# Nanobody variants against a retrotransposon gag domain-containing protein

The target was a retrotransposon gag domain-containing protein from the gambiae species complex.

Target sequence: MPNIRFTAPAPTHQQQQQQQSDEEDASFSSSKDGLLTKLYQENQDMKAKIAELEGMIGQAKPFDATHVKALVQPFSGDDLMDIHTWLAKLEDTFRVLKVGKTEQLVAACGLLTGNAEVFRRITTLKDYDDFRTKLVEEFRYNKLTDETIVKELRKHTLKDNNVHRYVLEMIERASGYAIAEIDLVDIIVDGLKDNSRNVVMLYGAKTIQELKVLLPRYKKRRINLASQ

Starting nanobody, numbered sequentially along the chain: QLQLVESGGGLVQPGGSLRLSCEASGFPVSISNMGWYRQAPGKQRELVAFINYDGDLTYADSVKGRFTISRDNAKNTVYLQMNSLRPEDTAIYYCAKSRNPSFIEKLEFIQYWGKGTPVTVSS

Predicted complex (target, then binder):
Amino acid sequence: MPNIRFTAPAPTHQQQQQQQSDEEDASFSSSKDGLLTKLYQENQDMKAKIAELEGMIGQAKPFDATHVKALVQPFSGDDLMDIHTWLAKLEDTFRVLKVGKTEQLVAACGLLTGNAEVFRRITTLKDYDDFRTKLVEEFRYNKLTDETIVKELRKHTLKDNNVHRYVLEMIERASGYAIAEIDLVDIIVDGLKDNSRNVVMLYGAKTIQELKVLLPRYKKRRINLASQ
Amino acid sequence: QLQLVESGGGLVQPGGSLRLSCEASGFPVSISNMGWYRQAPGKQRELVAFINYDGDLTYADSVKGRFTISRDNAKNTVYLQMNSLRPEDTAIYYCAKSRNPSFIEKLEFIQYWGKGTPVTVSS
Repeated sequence: MPNIRFTAPAPTHQQQQQQQSDEEDASFSSSKDGLLTKLYQENQDMKAKIAELEGMIGQAKPFDATHVKALVQPFSGDDLMDIHTWLAKLEDTFRVLKVGKTEQLVAACGLLTGNAEVFRRITTLKDYDDFRTKLVEEFRYNKLTDETIVKELRKHTLKDNNVHRYVLEMIERASGYAIAEIDLVDIIVDGLKDNSRNVVMLYGAKTIQELKVLLPRYKKRRINLASQ
Repeated sequence: QLQLVESGGGLVQPGGSLRLSCEASGFPVSISNMGWYRQAPGKQRELVAFINYDGDLTYADSVKGRFTISRDNAKNTVYLQMNSLRPEDTAIYYCAKSRNPSFIEKLEFIQYWGKGTPVTVSS
């Protein structure tokens, strides 16, 4: 069957407002696969932006790494970002934007900072596959130990009564580490710093999705935080 | 794979001392909620001593001042020092990893139990 293309219609002002709100809701509330759902939403946003820019120019354009940089954070090799997680996001972005092999290397190198940027300067990289292999070999062991990542995660606690944002931040910080999901749930719940019986319902959750389902009811019952 | 191996139990006279050890594998005790529980014949399993992930200690009233829980993070081991032992301390002692740092008497939140080490206090 032939390729039938459907271009999303240009959003109206109301759709732009609701699109931004809907993206936030979809990104944060949909499922245990929240990271995959968030990436899917990001991919849809990129397609809309590409169509908008092509309409403004009206002709084929040389590759511009700015689109990749807008969607993929830099990799430093000296923070909590796991190299495998970063490469997965980078490669998904290349797939969505249909970035050519030569341009993949240039864009990937342009995203390196800190220790990774130094490594790039002293290393001969012939193509993206070589980049991937050499970066993994260099940075697969810079990742924090399981004990260290848990200690760093436990330093981040609820500060401002925005329980939903706190939970999402914890999930983001844990990204790329092999923490058992039940342990991550417990770390998140401990960081609420709630010693009342209201917190007991949250220990019924063994997965992040189960925790998210319980959070609205928990938020309504959080009495003791007002007394600080 | 999580594993808890208790040792150090045995027969002791009233007023004596024992030190129980619980060596953990598969997770670090230094950032975990760990406890000692005991079950006397015909009774339900009960809290003895607990150390939470922050290092805060909790003891059952019946053992306060006589028992001390501690951990050695380098050996990944939790200890229970039991002094001034009494016949009513006779039980099987279990090491446990808990999900919950606060409601520690509720056994439903214990994620993993050791096999237990028997302690008998008798003349």

All structures were computer-generated, and every effect on binding was predicted from them rather than measured.

## Asp54Glu + Phe109Leu

Asp54Glu + Phe109Leu, compared with the starting nanobody, was predicted to enhance affinity. In the binder's CDR2, Asp54 had only grazed target Lys193, whereas glutamate, one methylene longer, formed a salt bridge with it. In CDR3, Phe109 had rested against target Val200 and Tyr203, and the smaller leucine kept only a faint contact with Tyr203. Binder Arg99 also gained packing against that tyrosine. This candidate alone could not divide the credit between the changes, and both were carried forward as the baseline.

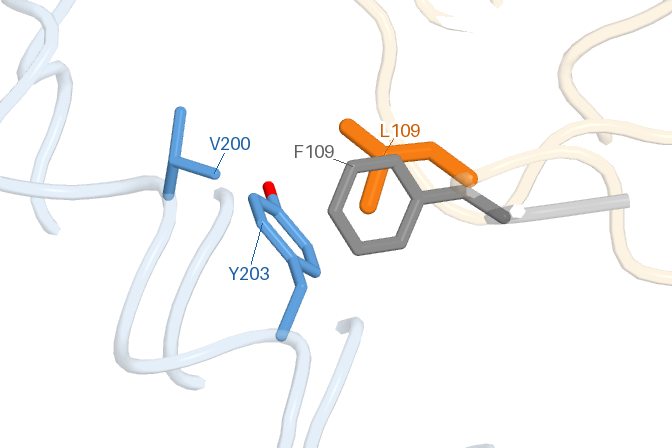
Phe109Leu beside target Val200 and Tyr203, with the old side chain in gray, the new one in orange and target residues in blue. In every panel, a dashed line is a polar contact in that particular model; a bond that most other predictions lack is treated as absent in the text.

## Tyr53His + Arg99Asn

Tyr53His + Arg99Asn, when placed in the baseline, shifted predicted binding very unfavorably. Tyr53 in CDR2 had lain against target Arg154 and Asp190 and hydrogen-bonded to Lys193. Arg99 in CDR3 had packed against target Ile182, Asp186 and Tyr203, forming a salt bridge with Asp186 and hydrogen bonds to the backbone of Tyr203 and Ala205. The candidate could not be placed reliably on the target. The shorter side chains probably could not sustain those contacts, though their separate effects were unresolved.

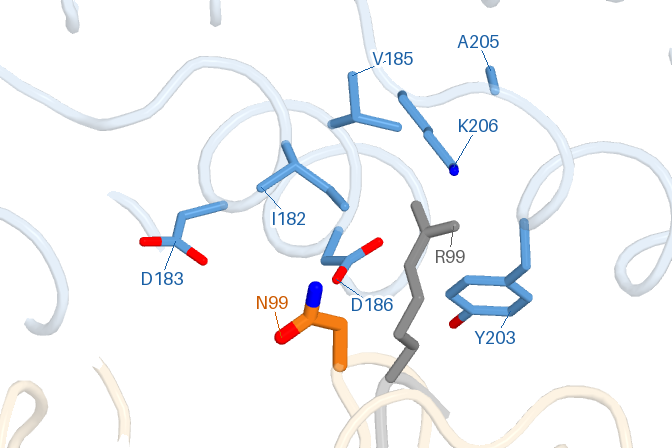
Arg99Asn overlaid on the earlier pose, near target Ile182, Asp186, Tyr203 and Ala205.

## Asn33Leu + Asn100Leu

Predicted binding under Asn33Leu + Asn100Leu was severely impaired. Asn33 in CDR1 had brushed target Asp190, and Asn100 in CDR3 had sat against target Tyr203. Both changes replaced a polar amide with a branched hydrocarbon, and no dependable binding pose emerged. Either position, or both, could have caused the loss.

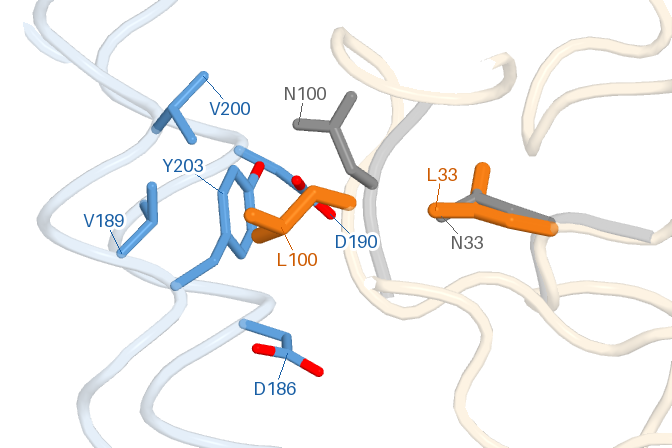
Asn33Leu and Asn100Leu overlaid on the earlier pose, near target Asp186, Asp190, Val200 and Tyr203.

## Arg99Val

Arg99Val, compared with the baseline, was predicted to reduce affinity sharply. The new contacts were uncertain, but valine has neither the charge to pair with target Asp186 nor side-chain donors for the backbone of Tyr203 and Ala205. Replacing this arginine was enough for a large loss with Tyr53 still in the binder.

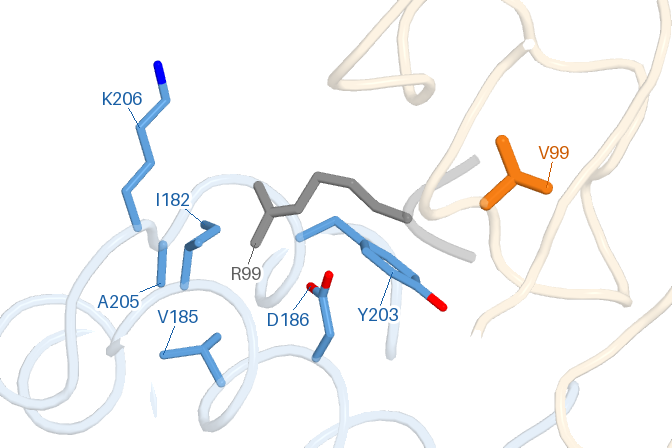
Arg99Val with target residues including Ile182, Asp186, Tyr203 and Ala205.

## Ser30Thr

Placing Ser30Thr in the baseline shifted computed binding unfavorably. At this CDR1 position, serine and threonine both hydrogen-bonded to target Glu147. Threonine's added methyl brought no new contact, and the contacts did not explain the decline.

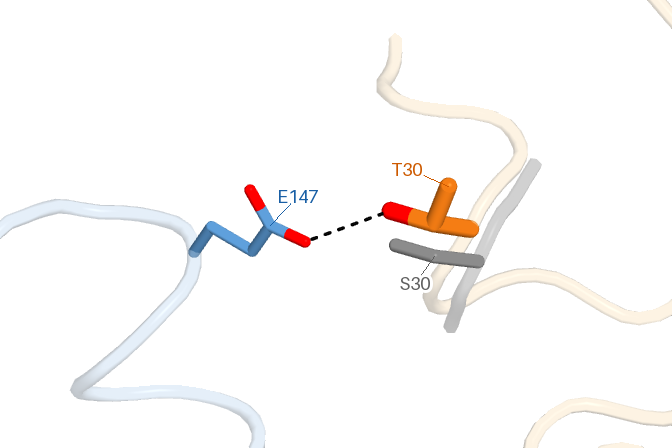
Ser30Thr beside target Glu147.

## Arg99His

Modelled binding under Arg99His was greatly impaired, and the candidate had no trustworthy pose. Histidine can donate hydrogen bonds, but it is shorter than arginine and mostly uncharged at neutral pH. It was therefore unlikely to engage target Asp186 and the backbone of Tyr203 and Ala205 at once.

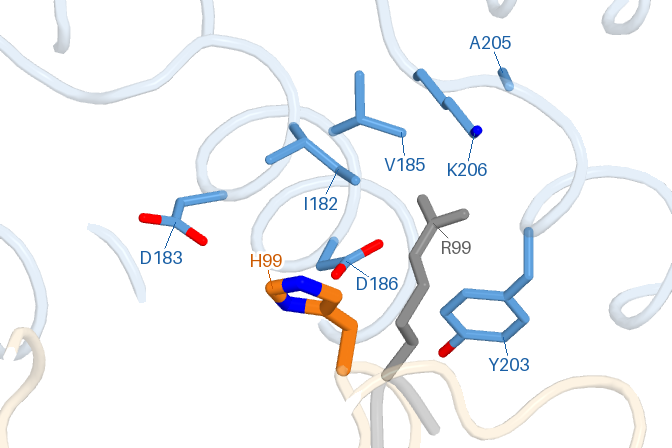
Arg99His superimposed on the earlier pose, with target Ile182, Asp186, Tyr203 and Ala205.

## Arg99Asp

Relative to the baseline, Arg99Asp was predicted to lower affinity by a wide margin. Its placement was unresolved. The change put a short, negative side chain where a long, positive one had paired with target Asp186, so repulsion may have compounded the loss of arginine's contacts.

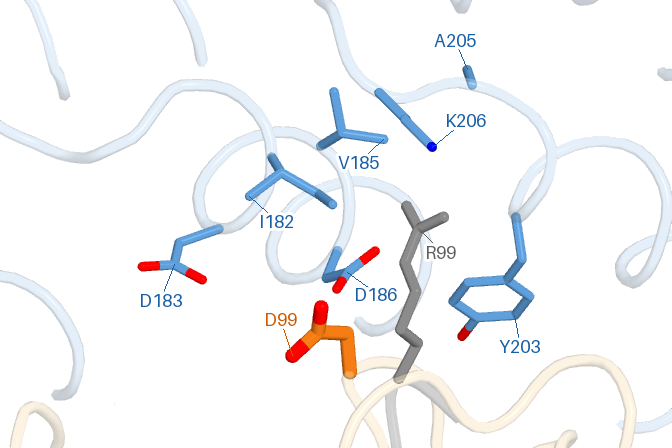
Arg99Asp overlaid on the earlier pose, near target Ile182, Asp183, Asp186 and Tyr203.

## Tyr53Asp

Tyr53Asp, introduced into the baseline, moved predicted binding in an unfavorable direction and left the pose in doubt. Aspartate lacks the broad ring that had lain against target Arg154 and Asp190. Although target Arg154 and Lys193 offered positive charges nearby, a short acid apparently could not make up for the tyrosine.

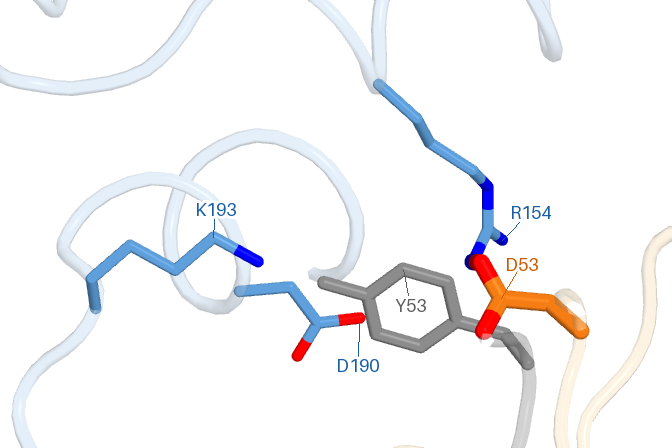
Tyr53Asp with target Arg154, Asp190 and Lys193.

## Arg99Lys

Computed binding under Arg99Lys was severely impaired, with no reliable arrangement of the complex. Lysine kept the positive charge and much of the length, so charge alone was insufficient. Arginine's flat guanidinium group spreads its hydrogen-bond donors over three nitrogens, which probably let it hold target Asp186 and the backbone of Tyr203 and Ala205 together in a way a single amine could not.

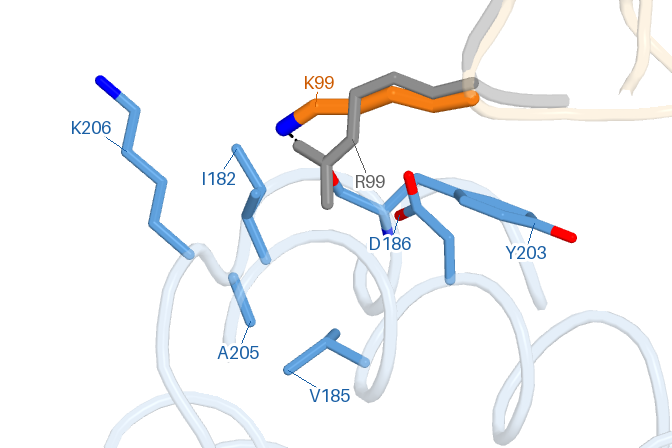
Arg99Lys among target Ile182, Asp186, Tyr203 and Ala205.

## Asn33Tyr + Arg99Val

Asn33Tyr + Arg99Val was predicted to give far lower affinity than the baseline, and its contacts could not be established. Arg99Val had already caused a large loss alone. A bulky ring at binder position 33, where asparagine had just reached target Asp190, did not rescue it, and the tyrosine's own effect remained unknown.

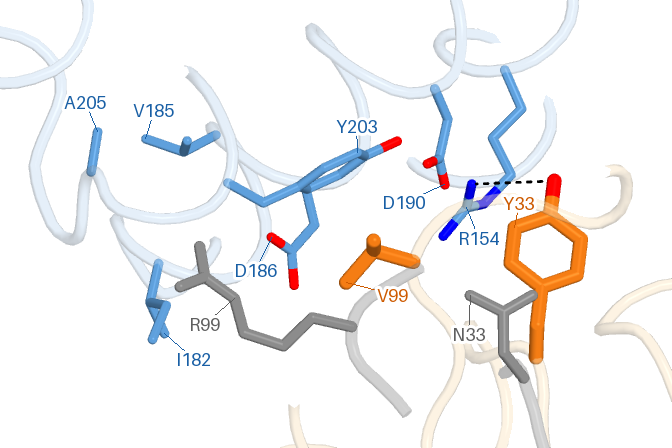
Asn33Tyr and Arg99Val with target residues including Arg154, Asp186, Asp190 and Tyr203.

## Tyr53Ile

Tyr53Ile, when placed in the baseline, shifted modelled binding strongly for the worse. No convincing pose was found. Isoleucine is hydrophobic but lacks the flat face and hydroxyl that tyrosine had offered to target Arg154, Asp190 and Lys193. Together with the milder loss for aspartate, this suggested that a purely aliphatic side chain suited this charged patch especially poorly.

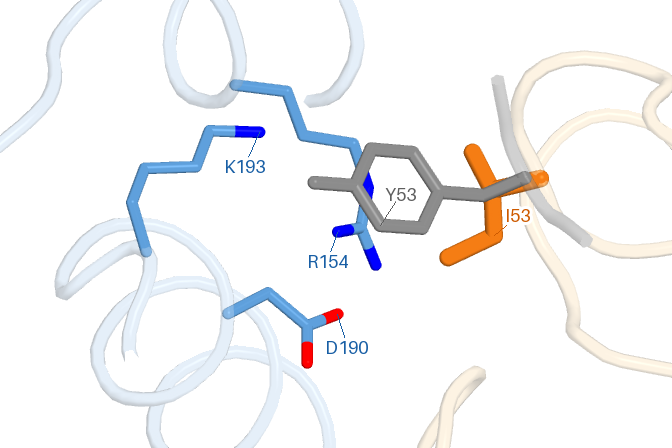
Tyr53Ile beside target Arg154, Asp190 and Lys193.

## Lys106Leu

Predicted binding under Lys106Leu was improved. Lys106 in CDR3 had held its positive charge close to target Arg197, whereas leucine settled against target Val200. The gain plausibly came from removing a repulsion and adding a hydrophobic contact in the same step. This candidate became the baseline.

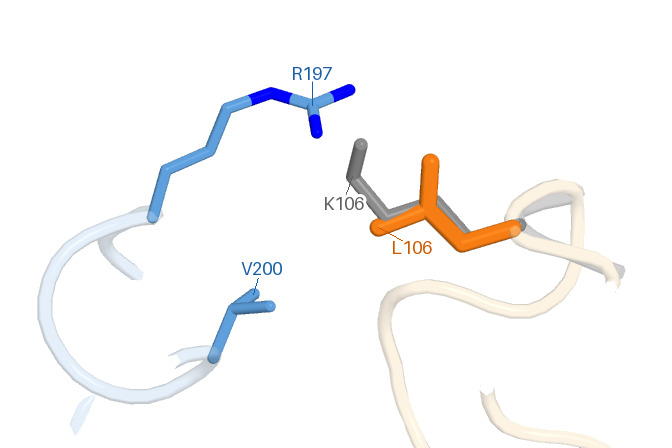
Lys106Leu with target Arg197 and Val200.

## Ile31Arg

Ile31Arg, compared with the new baseline, was predicted to reduce affinity greatly. Ile31 in CDR1 had nestled against Glu147, Val150 and Lys151 on a target helix, with a backbone hydrogen bond to target Arg154. Arginine made only glancing contacts with Glu147, Val150 and Arg154, and the hydrogen bond was gone. A long cation probably fitted poorly where a compact hydrophobic group had sat, particularly beside two positive target residues.

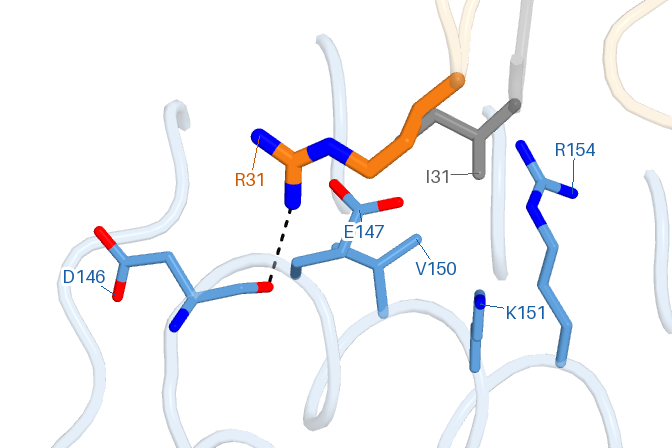
Ile31Arg with target Asp146, Glu147, Val150, Lys151 and Arg154.

## Asn100Ser

Asn100Ser, added to the baseline, shifted predicted binding favorably. Serine lay against target Tyr203 just as asparagine had, and binder Leu109 now packed against that tyrosine too. The smaller residue may have allowed CDR3 to settle more closely around the ring. The change was kept in the baseline.

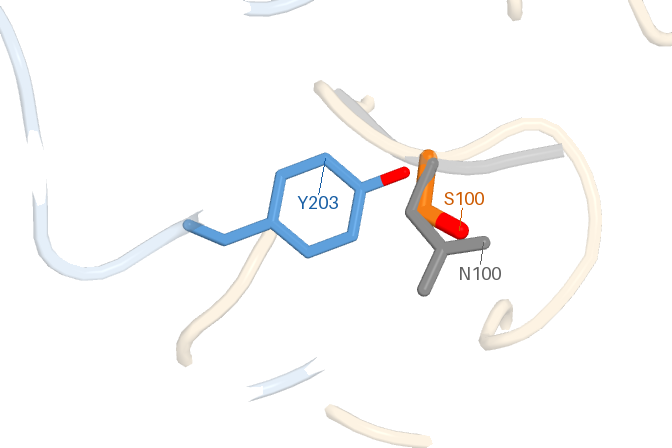
Asn100Ser beside target Tyr203.

## Ser100Val

Computed binding under Ser100Val was heavily impaired. Valine still contacted target Tyr203, but binder Arg99 lost its packing there, and the salt bridge from binder Lys97 to target Asp183 disappeared. Binder Glu54 regained a salt bridge to target Lys193, which the baseline by then lacked, without offsetting the loss. The branched, nonpolar side chain seemed to disturb its CDR3 neighbors even while keeping its own contact.

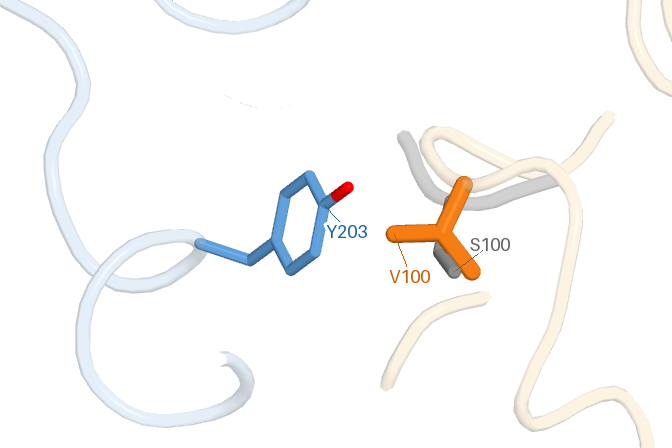
Ser100Val beside target Tyr203.

## Gln111Ile

Gln111Ile was predicted to leave affinity about level with the baseline. Gln111 in CDR3 had leaned on target Ile182, and isoleucine only skimmed it, suggesting that this contact contributed little. The baseline kept glutamine.

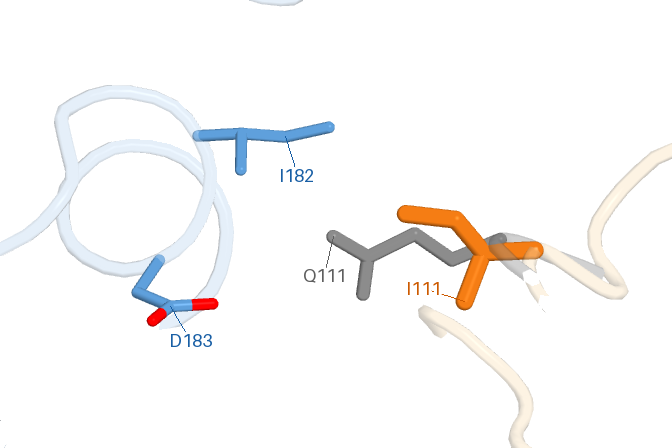
Gln111Ile with target Ile182 and Asp183.

## Leu109Phe

Leu109Phe, which restored the starting residue, shifted predicted binding unfavorably from the baseline. Phenylalanine reached target Val200 as well as Tyr203, and binder Glu54 again paired with target Lys193, but binder Lys97 lost its salt bridge to target Asp183. The larger ring may have gained local contact at the expense of the loop's overall fit. With this position tested alone, leucine was preferred and was retained.

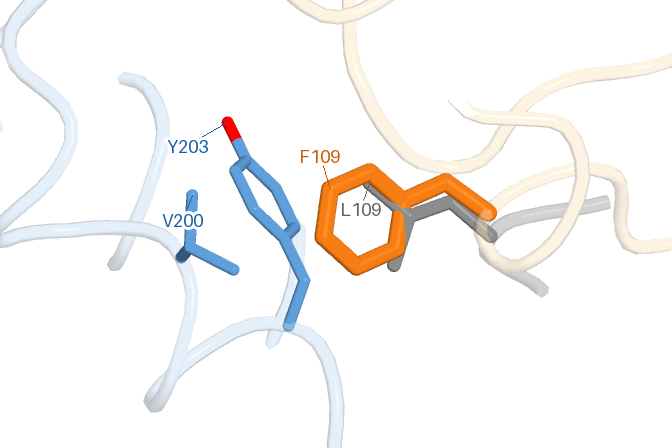
Leu109Phe with target Val200 and Tyr203.

## Asp54Glu + Asn100Ser + Lys106Leu + Phe109Leu

The best design overall carried these four changes. It was predicted to bind far better than the starting nanobody, and its interface was modelled with confidence.

Final sequence: QLQLVESGGGLVQPGGSLRLSCEASGFPVSISNMGWYRQAPGKQRELVAFINYEGDLTYADSVKGRFTISRDNAKNTVYLQMNSLRPEDTAIYYCAKSRSPSFIELLELIQYWGKGTPVTVSS

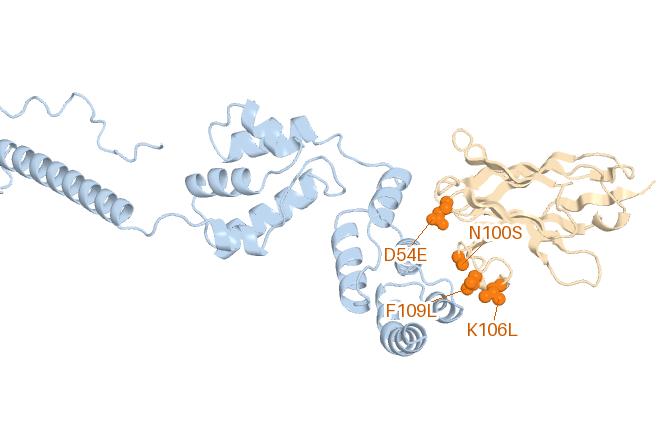
The whole final complex, with the target in pale blue, the binder in pale orange and side chains that differ from the start as orange spheres.

The predictions favored a binder anchored by Arg99, whose side chain joined target Asp186 to the backbone of Tyr203 and Ala205. Every candidate replacing it fared far worse, even with lysine. Nearby, binder Lys97 paired with target Asp183. It was never changed directly, but both candidates that traded this bridge for the one between binder Glu54 and target Lys193 declined. The final model lacked the Glu54 bridge, leaving that glutamate's value uncertain.

Around target Val200 and Tyr203, the predictions favored moderately sized hydrophobic side chains, with leucine at binder positions 106 and 109, alongside a small, polar serine at 100. Binder Pro101 against target Asp190, and binder Phe103 against target Arg197, Val199 and Val200, added packing but were not varied. In the other binder loops, the preferred residues were an aromatic Tyr53 against target Arg154 and Asp190, a compact hydrophobic Ile31 against the helix bearing target Val150, and a small Ser30 hydrogen-bonded to target Glu147.

The predictions argued against replacing binder Arg99 or Tyr53, placing positive charge at binder positions 31 or 106, and adding branching or bulk with threonine at 30, valine at 100 or phenylalanine at 109.